# Side-chain chemistry at a minibinder interface with a DUF7734 protein

The site considered here, on the DUF7734 domain-containing protein of an unclassified Synechococcus, poses a mixed chemical problem. Aromatic and aliphatic side chains lie among serines, exposed backbone and charges of both signs, and a binder must cover the nonpolar surface without stranding the polar groups beside it. All structures and binding outcomes described here are computed predictions, not measurements.

Target sequence: MVSELLDRLEEISRSRPDRVLRLTGDLPGDSGMEPFELLIFRGFSSSVSHPTGFDPDQPALPESARLEAAELLQGPLNPAAEQRLAGPMEPQLLLDPARWG

Starting minibinder, 94 residues: DARREFRRIQAESLREIRASNIDPADRAEVKRQFIVQFVDVYELAEERGGRGLPQLFYELLRERIEAERAAGREFTVEDLDEVYREFEEEIRRQ

The binder's first helix lies along the target's Phe44, Ser46 and the loop carrying Phe54, while its second meets the target's Leu39, Phe41, Arg42 and Leu77. Each design makes substitutions in the best binder so far, called the parent, and is compared with it. Substituted residues always belong to the binder, and the partners they touch to the target.

## The Phe54 loop and the surface around Phe41

The first design has asparagine in place of Ala11, which touches the target's Phe54, and arginine in place of Lys31, which rests on Val48. Predicted binding is essentially unchanged, and neither substitution is kept. Asn11 and Arg31 form hydrogen bonds to the backbone of Gly53 and Val48, respectively, perhaps only repaying the cost of removing these groups from water.

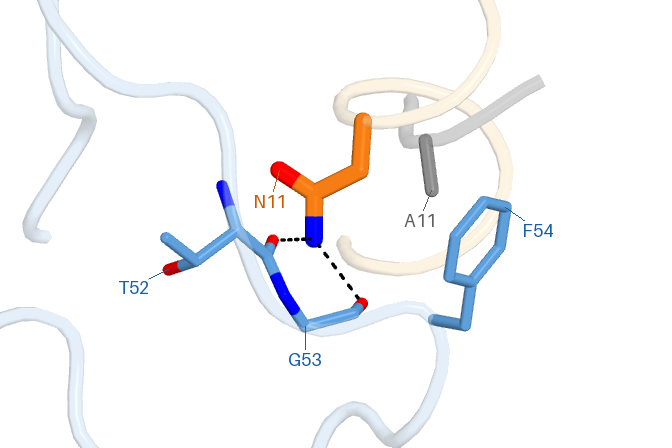
Asparagine (orange) in place of Ala11 (gray), with the target's Thr52, Gly53 and Phe54 in blue. In every panel, a dashed line is a polar contact in that particular model; the text follows the consensus of the predictions, so the two can differ.

Next come isoleucine in place of Val36, which contacts the target's Phe41 and Leu77, and proline in place of Val39, which contacts Phe41, Arg42 and Phe44. The predicted gain is large, and this design becomes the parent. Ile36 reaches Pro76, Leu77 and Pro79, Pro39 retains Phe41 and Arg42, and the binder's first helix gains contacts with Ser46, Thr52 and Pro56. Proline restricts the backbone and may reshape the second helix so that both helices sit better, although the larger isoleucine could also contribute.

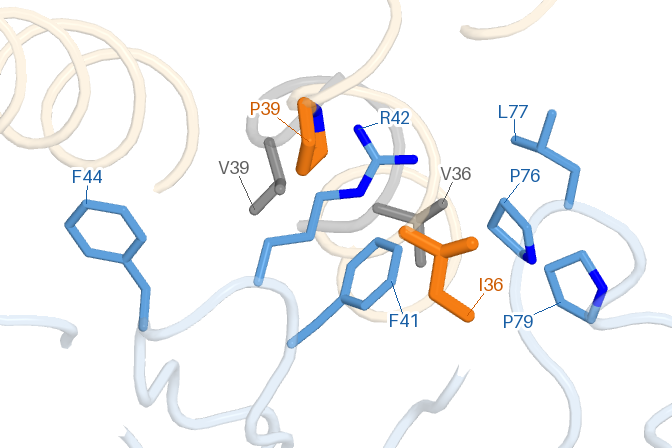
Isoleucine in place of Val36 and proline in place of Val39, near the target's Phe41, Arg42 and Leu77.

Asparagine in place of Leu14 is paired with phenylalanine in place of Arg32. Leu14 touches the target's Thr52, while Arg32 forms a salt bridge with Glu37 and lies across Leu39 and Val48, close to the like-charged Arg22. The pair is expected to hurt greatly. No reliable bound arrangement emerges, so the missing salt bridge is only a possible cause.

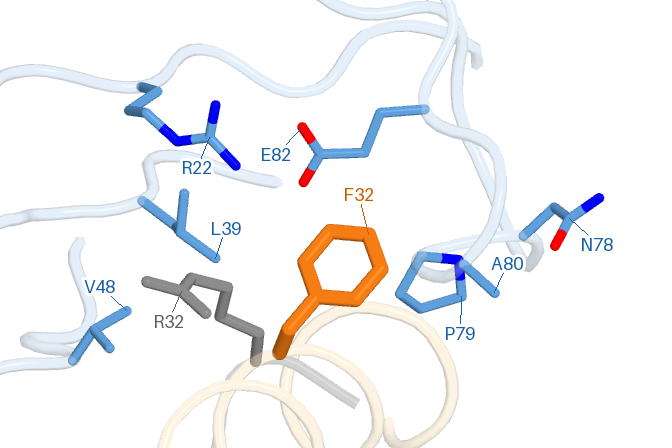
Phenylalanine in place of Arg32, overlaid on the parent's pose near the target's Arg22, Leu39 and Val48.

Another design puts asparagine in place of Arg32, the partner of the target's Glu37, and lysine in place of Arg18, which leans on Pro51. A large predicted loss follows, and the binder cannot be placed with confidence. Asparagine has neither arginine's reach nor its charge, but the lysine may share responsibility.

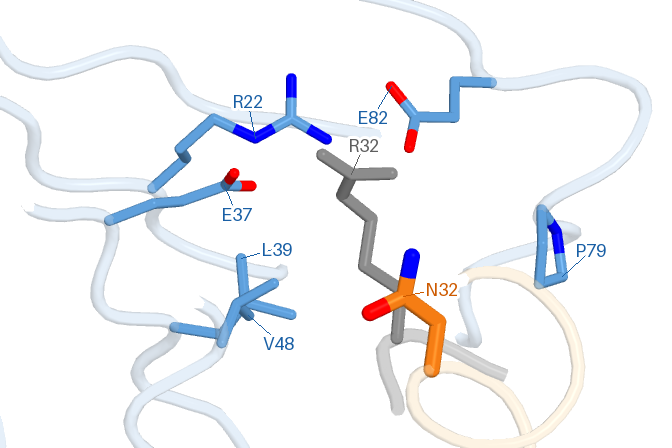
Asparagine in place of Arg32, with the target's Arg22, Glu37 and Leu39.

Valine returns in place of Pro39, which sits against the target's Phe41 and Arg42, alongside alanine in place of Glu66, a third-helix residue with no lasting target contact. This is expected to hurt considerably. Val39 regains Phe44, but the binder's Arg3 loses a salt bridge to Asp57 and its Leu14 leaves Thr52. Proline thus seems to help seat the first helix, though an effect of Ala66 on the fold cannot be excluded.

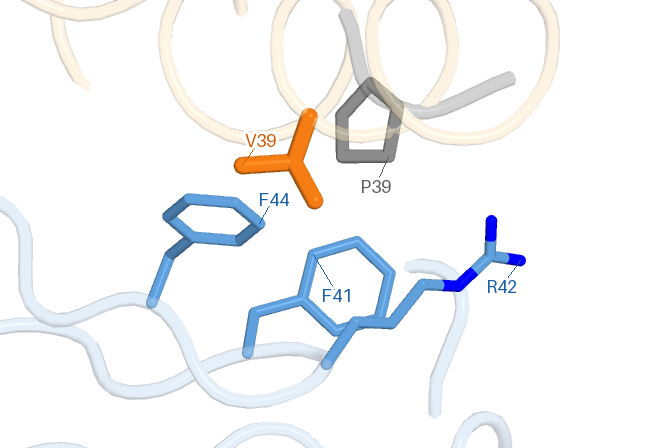
Valine in place of Pro39, with the target's Phe41, Arg42 and Phe44.

With valine in place of Ile36 and alanine in place of Pro39, the side chains facing the target's Leu77 loop and Phe41 both shrink. The result is a predicted loss. Val36 trades Pro79 for Phe41, and Ala39 keeps proline's partners, yet the binder's Arg3 again loses Asp57. Proline's contribution may therefore lie more in backbone shape than in direct contact.

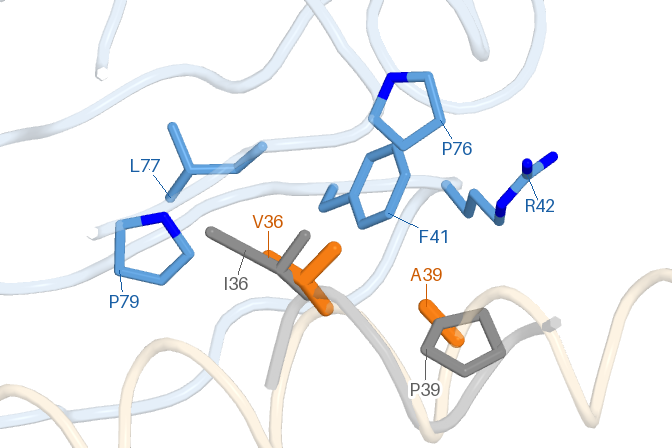
Valine in place of Ile36 and alanine in place of Pro39, near the target's Phe41, Leu77 and Pro79.

## The charged groups around the site

Glutamate in place of Ala11, beside the target's Phe54, accompanies lysine in place of Asp40, which forms a salt bridge with the target's Arg42. Together they bring a large predicted loss. Glu11 still touches Phe54, but Lys40 finds no stable partner. Reversing the charge opposite an arginine is a likely cost, and a carboxylate against an aromatic ring may be another.

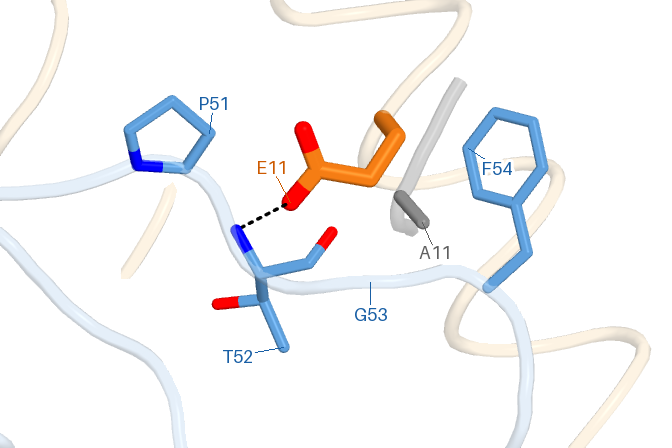
Glutamate in place of Ala11, beside the target's loop from Pro51 to Phe54.

The next design carries leucine in place of Arg32, which engages the target's Glu37, Leu39 and Val48, and asparagine in place of Pro39, which meets Phe41 and Arg42. It is expected to hurt badly. Leu32 touches only Pro79 and Asn39 only Phe41. A nonpolar side chain apparently cannot reproduce arginine's combination of charge and packing, although removing proline confounds the comparison.

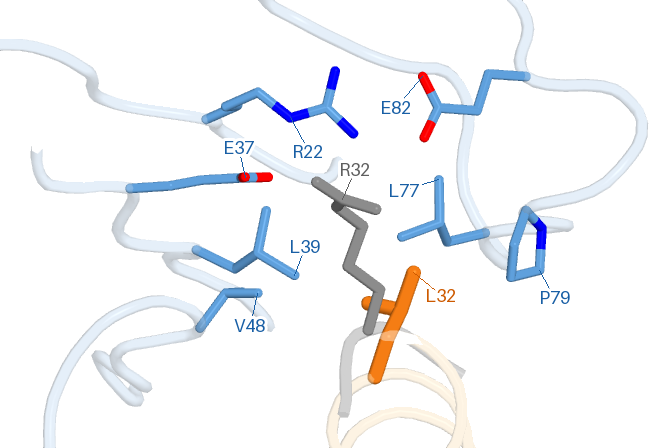
Leucine in place of Arg32, with the target's Glu37, Leu39, Val48 and Pro79.

On the first helix, histidine in place of Arg3 is combined with lysine in place of Glu12. Arg3 bridges to the target's Asp57 and lies on Phe44 and Pro56, near the positive Arg14, while Glu12 touches Phe54. The predicted loss is large, with no dependable model of the complex. Histidine, shorter and mostly neutral, would probably struggle to keep the salt bridge.

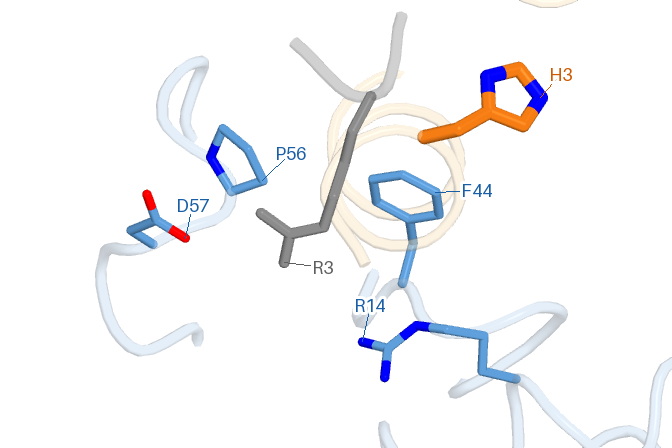
Histidine in place of Arg3, overlaid on the parent's pose near the target's Phe44, Pro56 and Asp57.

## The strands carrying Leu39, Phe44 and Ser46

Valine in place of Phe6 removes a ring that meets the target's Phe44, while tryptophan in place of Ile35 adds bulk over Leu39 and Ser46. The combination is expected to hurt severely. The binder's position becomes uncertain, leaving lost aromatic packing and crowding at the strands as conjectures.

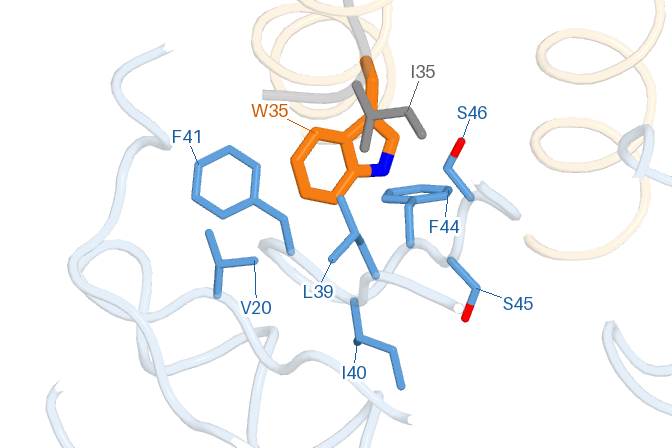
Tryptophan in place of Ile35, with the target's Leu39, Phe41 and Ser46.

Leucine then appears both in place of Arg3, the partner of the target's Asp57, and in place of Ile36, which touches Pro76, Leu77 and Pro79. This gives a large predicted loss. Leu3 retains only Phe44, and Leu36 turns toward Val20 and Phe41. The vanished salt bridge is a plausible reason, though the altered branching at position 36 may also matter.

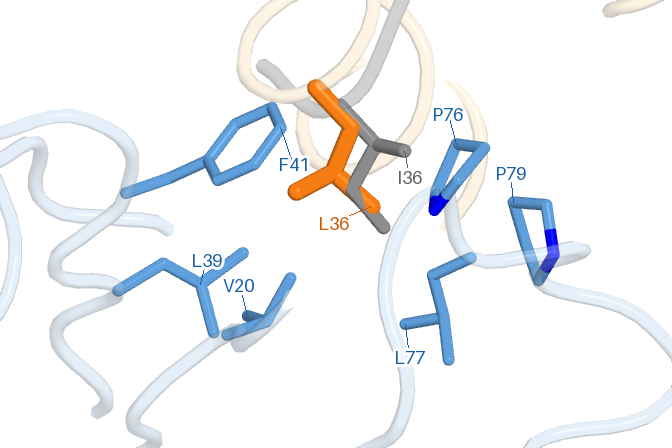
Leucine in place of Ile36, with the target's Val20, Phe41 and Leu77.

Glutamine in place of Lys31 comes with alanine in place of Ile35. In the parent, Lys31 hydrogen bonds to the target's backbone at Val48 and His50, and Ile35 covers Leu39 and Ser46. These substitutions are expected to hurt. Gln31 still finds backbone partners, at Ser47 and Val48, but Ala35 no longer reaches Ser46, which suggests an underfilled interface. The binder's Arg3 and Arg4 each lose a salt bridge as well.

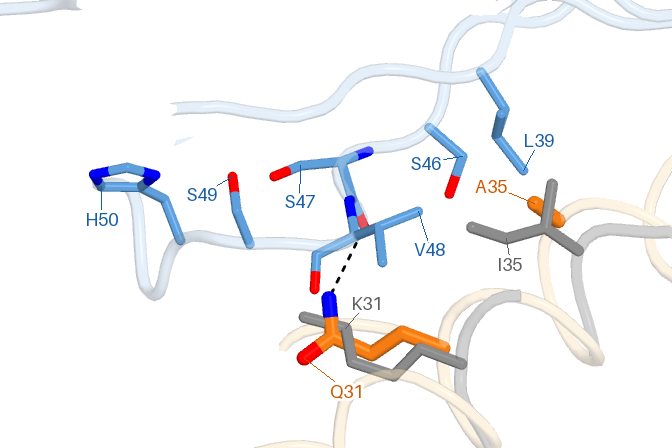
Glutamine in place of Lys31 and alanine in place of Ile35, near the target's Leu39, Ser46 and Val48.

Valine in place of Arg3, which spans the target's Phe44, Pro56 and Asp57, is joined by phenylalanine in place of Ile35, over Leu39 and Ser46. A large predicted loss results, without a trustworthy pose to interpret. Valine cannot form a salt bridge, and the rigid ring may fit poorly where isoleucine sits.

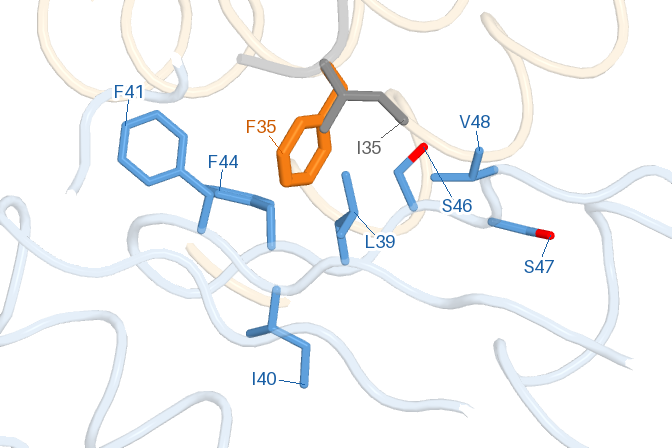
Phenylalanine in place of Ile35, with the target's Leu39, Phe41 and Ser46.

## The loops carrying Val48 and Leu77

One design has glutamine in place of Arg4, which pairs with the target's Asp55 and Asp57, and phenylalanine in place of Lys31, which bonds to the Val48 and His50 backbone. It is expected to hurt greatly. Gln4 makes no persistent contact, while Phe31 lies against Val48 and Pro51. Giving up both aspartates probably costs more than the ring can return.

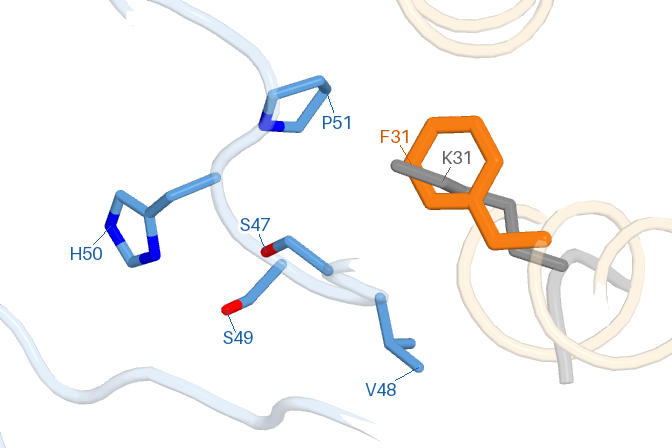
Phenylalanine in place of Lys31, with the target's Val48, His50 and Pro51.

Leucine in place of Arg15, which rests on the target's Phe54, is tried with serine in place of Arg32, which reaches Glu37, Leu39 and Val48. Again the predicted loss is large, and no convincing complex is obtained. Every design lacking Arg32 fares much worse, which implicates that residue even though it is never changed alone.

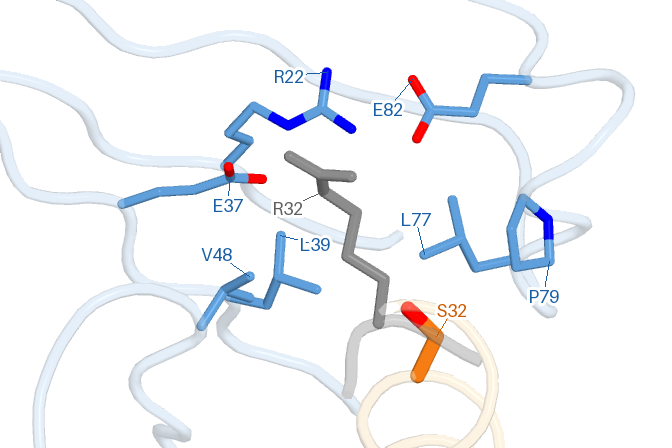
Serine in place of Arg32, with the target's Glu37, Leu39 and Val48.

Tyrosine in place of Phe6 adds a hydroxyl beside the target's Phe44, and valine in place of Ile36 removes a carbon beside Pro76, Leu77 and Pro79. They produce a large predicted loss. Tyr6 keeps Phe44, and Val36 touches Phe41 and Leu77 but neither proline. The binder's Arg3 also loses its bridge to Asp57, and Arg7 its hydrogen bond to Ser46, suggesting that small packing changes can disturb polar contacts elsewhere.

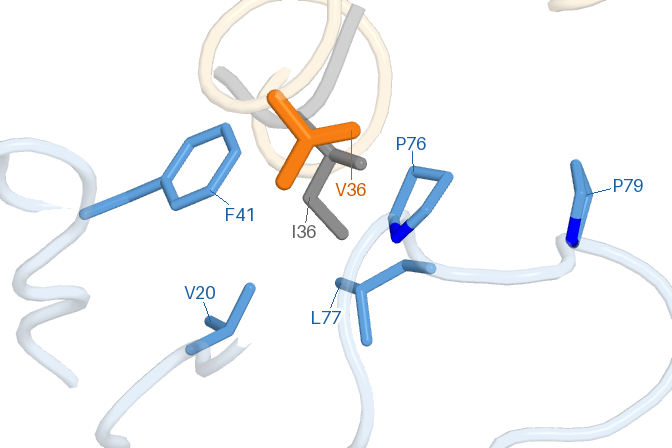
Valine in place of Ile36, with the target's Phe41, Pro76, Leu77 and Pro79.

Methionine in place of Leu14, which touches the target's Thr52, is combined with leucine in place of Lys31, the hydrogen-bond donor to Val48 and His50. The pair is expected to help, and both substitutions are kept. Met14 settles on Ser46, Leu31 only grazes Val48, and the binder's Arg18 gains hydrogen bonds to the backbone of Ser47, Val48 and His50. Arg18 may be taking over a site that lysine vacates, or flexible methionine may make room for it; the two effects cannot be separated.

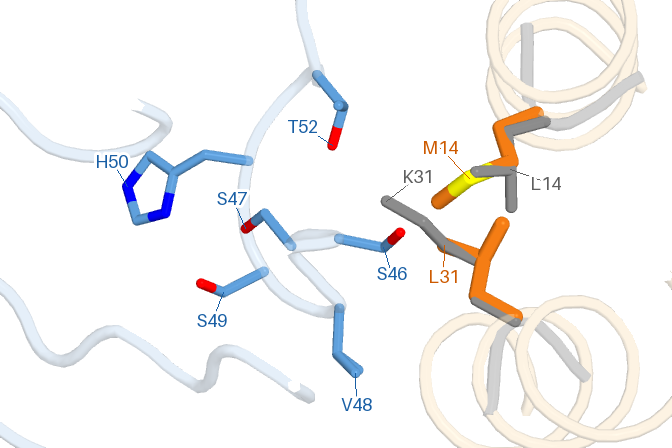
Leucine in place of Lys31 and methionine in place of Leu14, near the target's Ser46, Val48, His50 and Thr52.

## The interface as a whole

This last design is the best overall. It carries Met14, Leu31, Ile36 and Pro39, and shows a large predicted gain over the starting binder.

Final sequence: DARREFRRIQAESMREIRASNIDPADRAEVLRQFIIQFPDVYELAEERGGRGLPQLFYELLRERIEAERAAGREFTVEDLDEVYREFEEEIRRQ

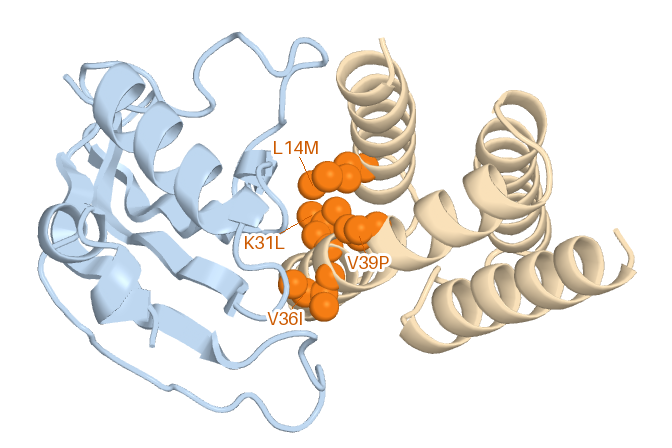
The final complex, with the target pale blue, the binder pale orange and side chains that differ from the start as orange spheres.

The predictions favor a first helix rich in arginine. Arg3 and Arg4 meet the acidic patch formed by the target's Asp55 and Asp57, while Arg7 and Arg18 combine packing with hydrogen bonds to the target's backbone. Phenylalanine is preferred at position 6, against the target's Phe44, and methionine at 14 is favored together with leucine at 31.

On the second helix, the predictions favor Arg32 opposite the target's Glu37 and an acidic residue at 40 opposite its Arg42. Between them, isoleucines at 35 and 36 and proline at 39 cover the target's Leu39, Phe41 and Leu77. Because substitutions come in pairs, these individual preferences remain inferences. The changes to avoid are those that accompany predicted losses: removing arginine at 3, 4 or 32, reversing the charge at 40, putting alanine or an aromatic ring at 35, and replacing Phe6, Ile36 or Pro39, even with a residue of similar size.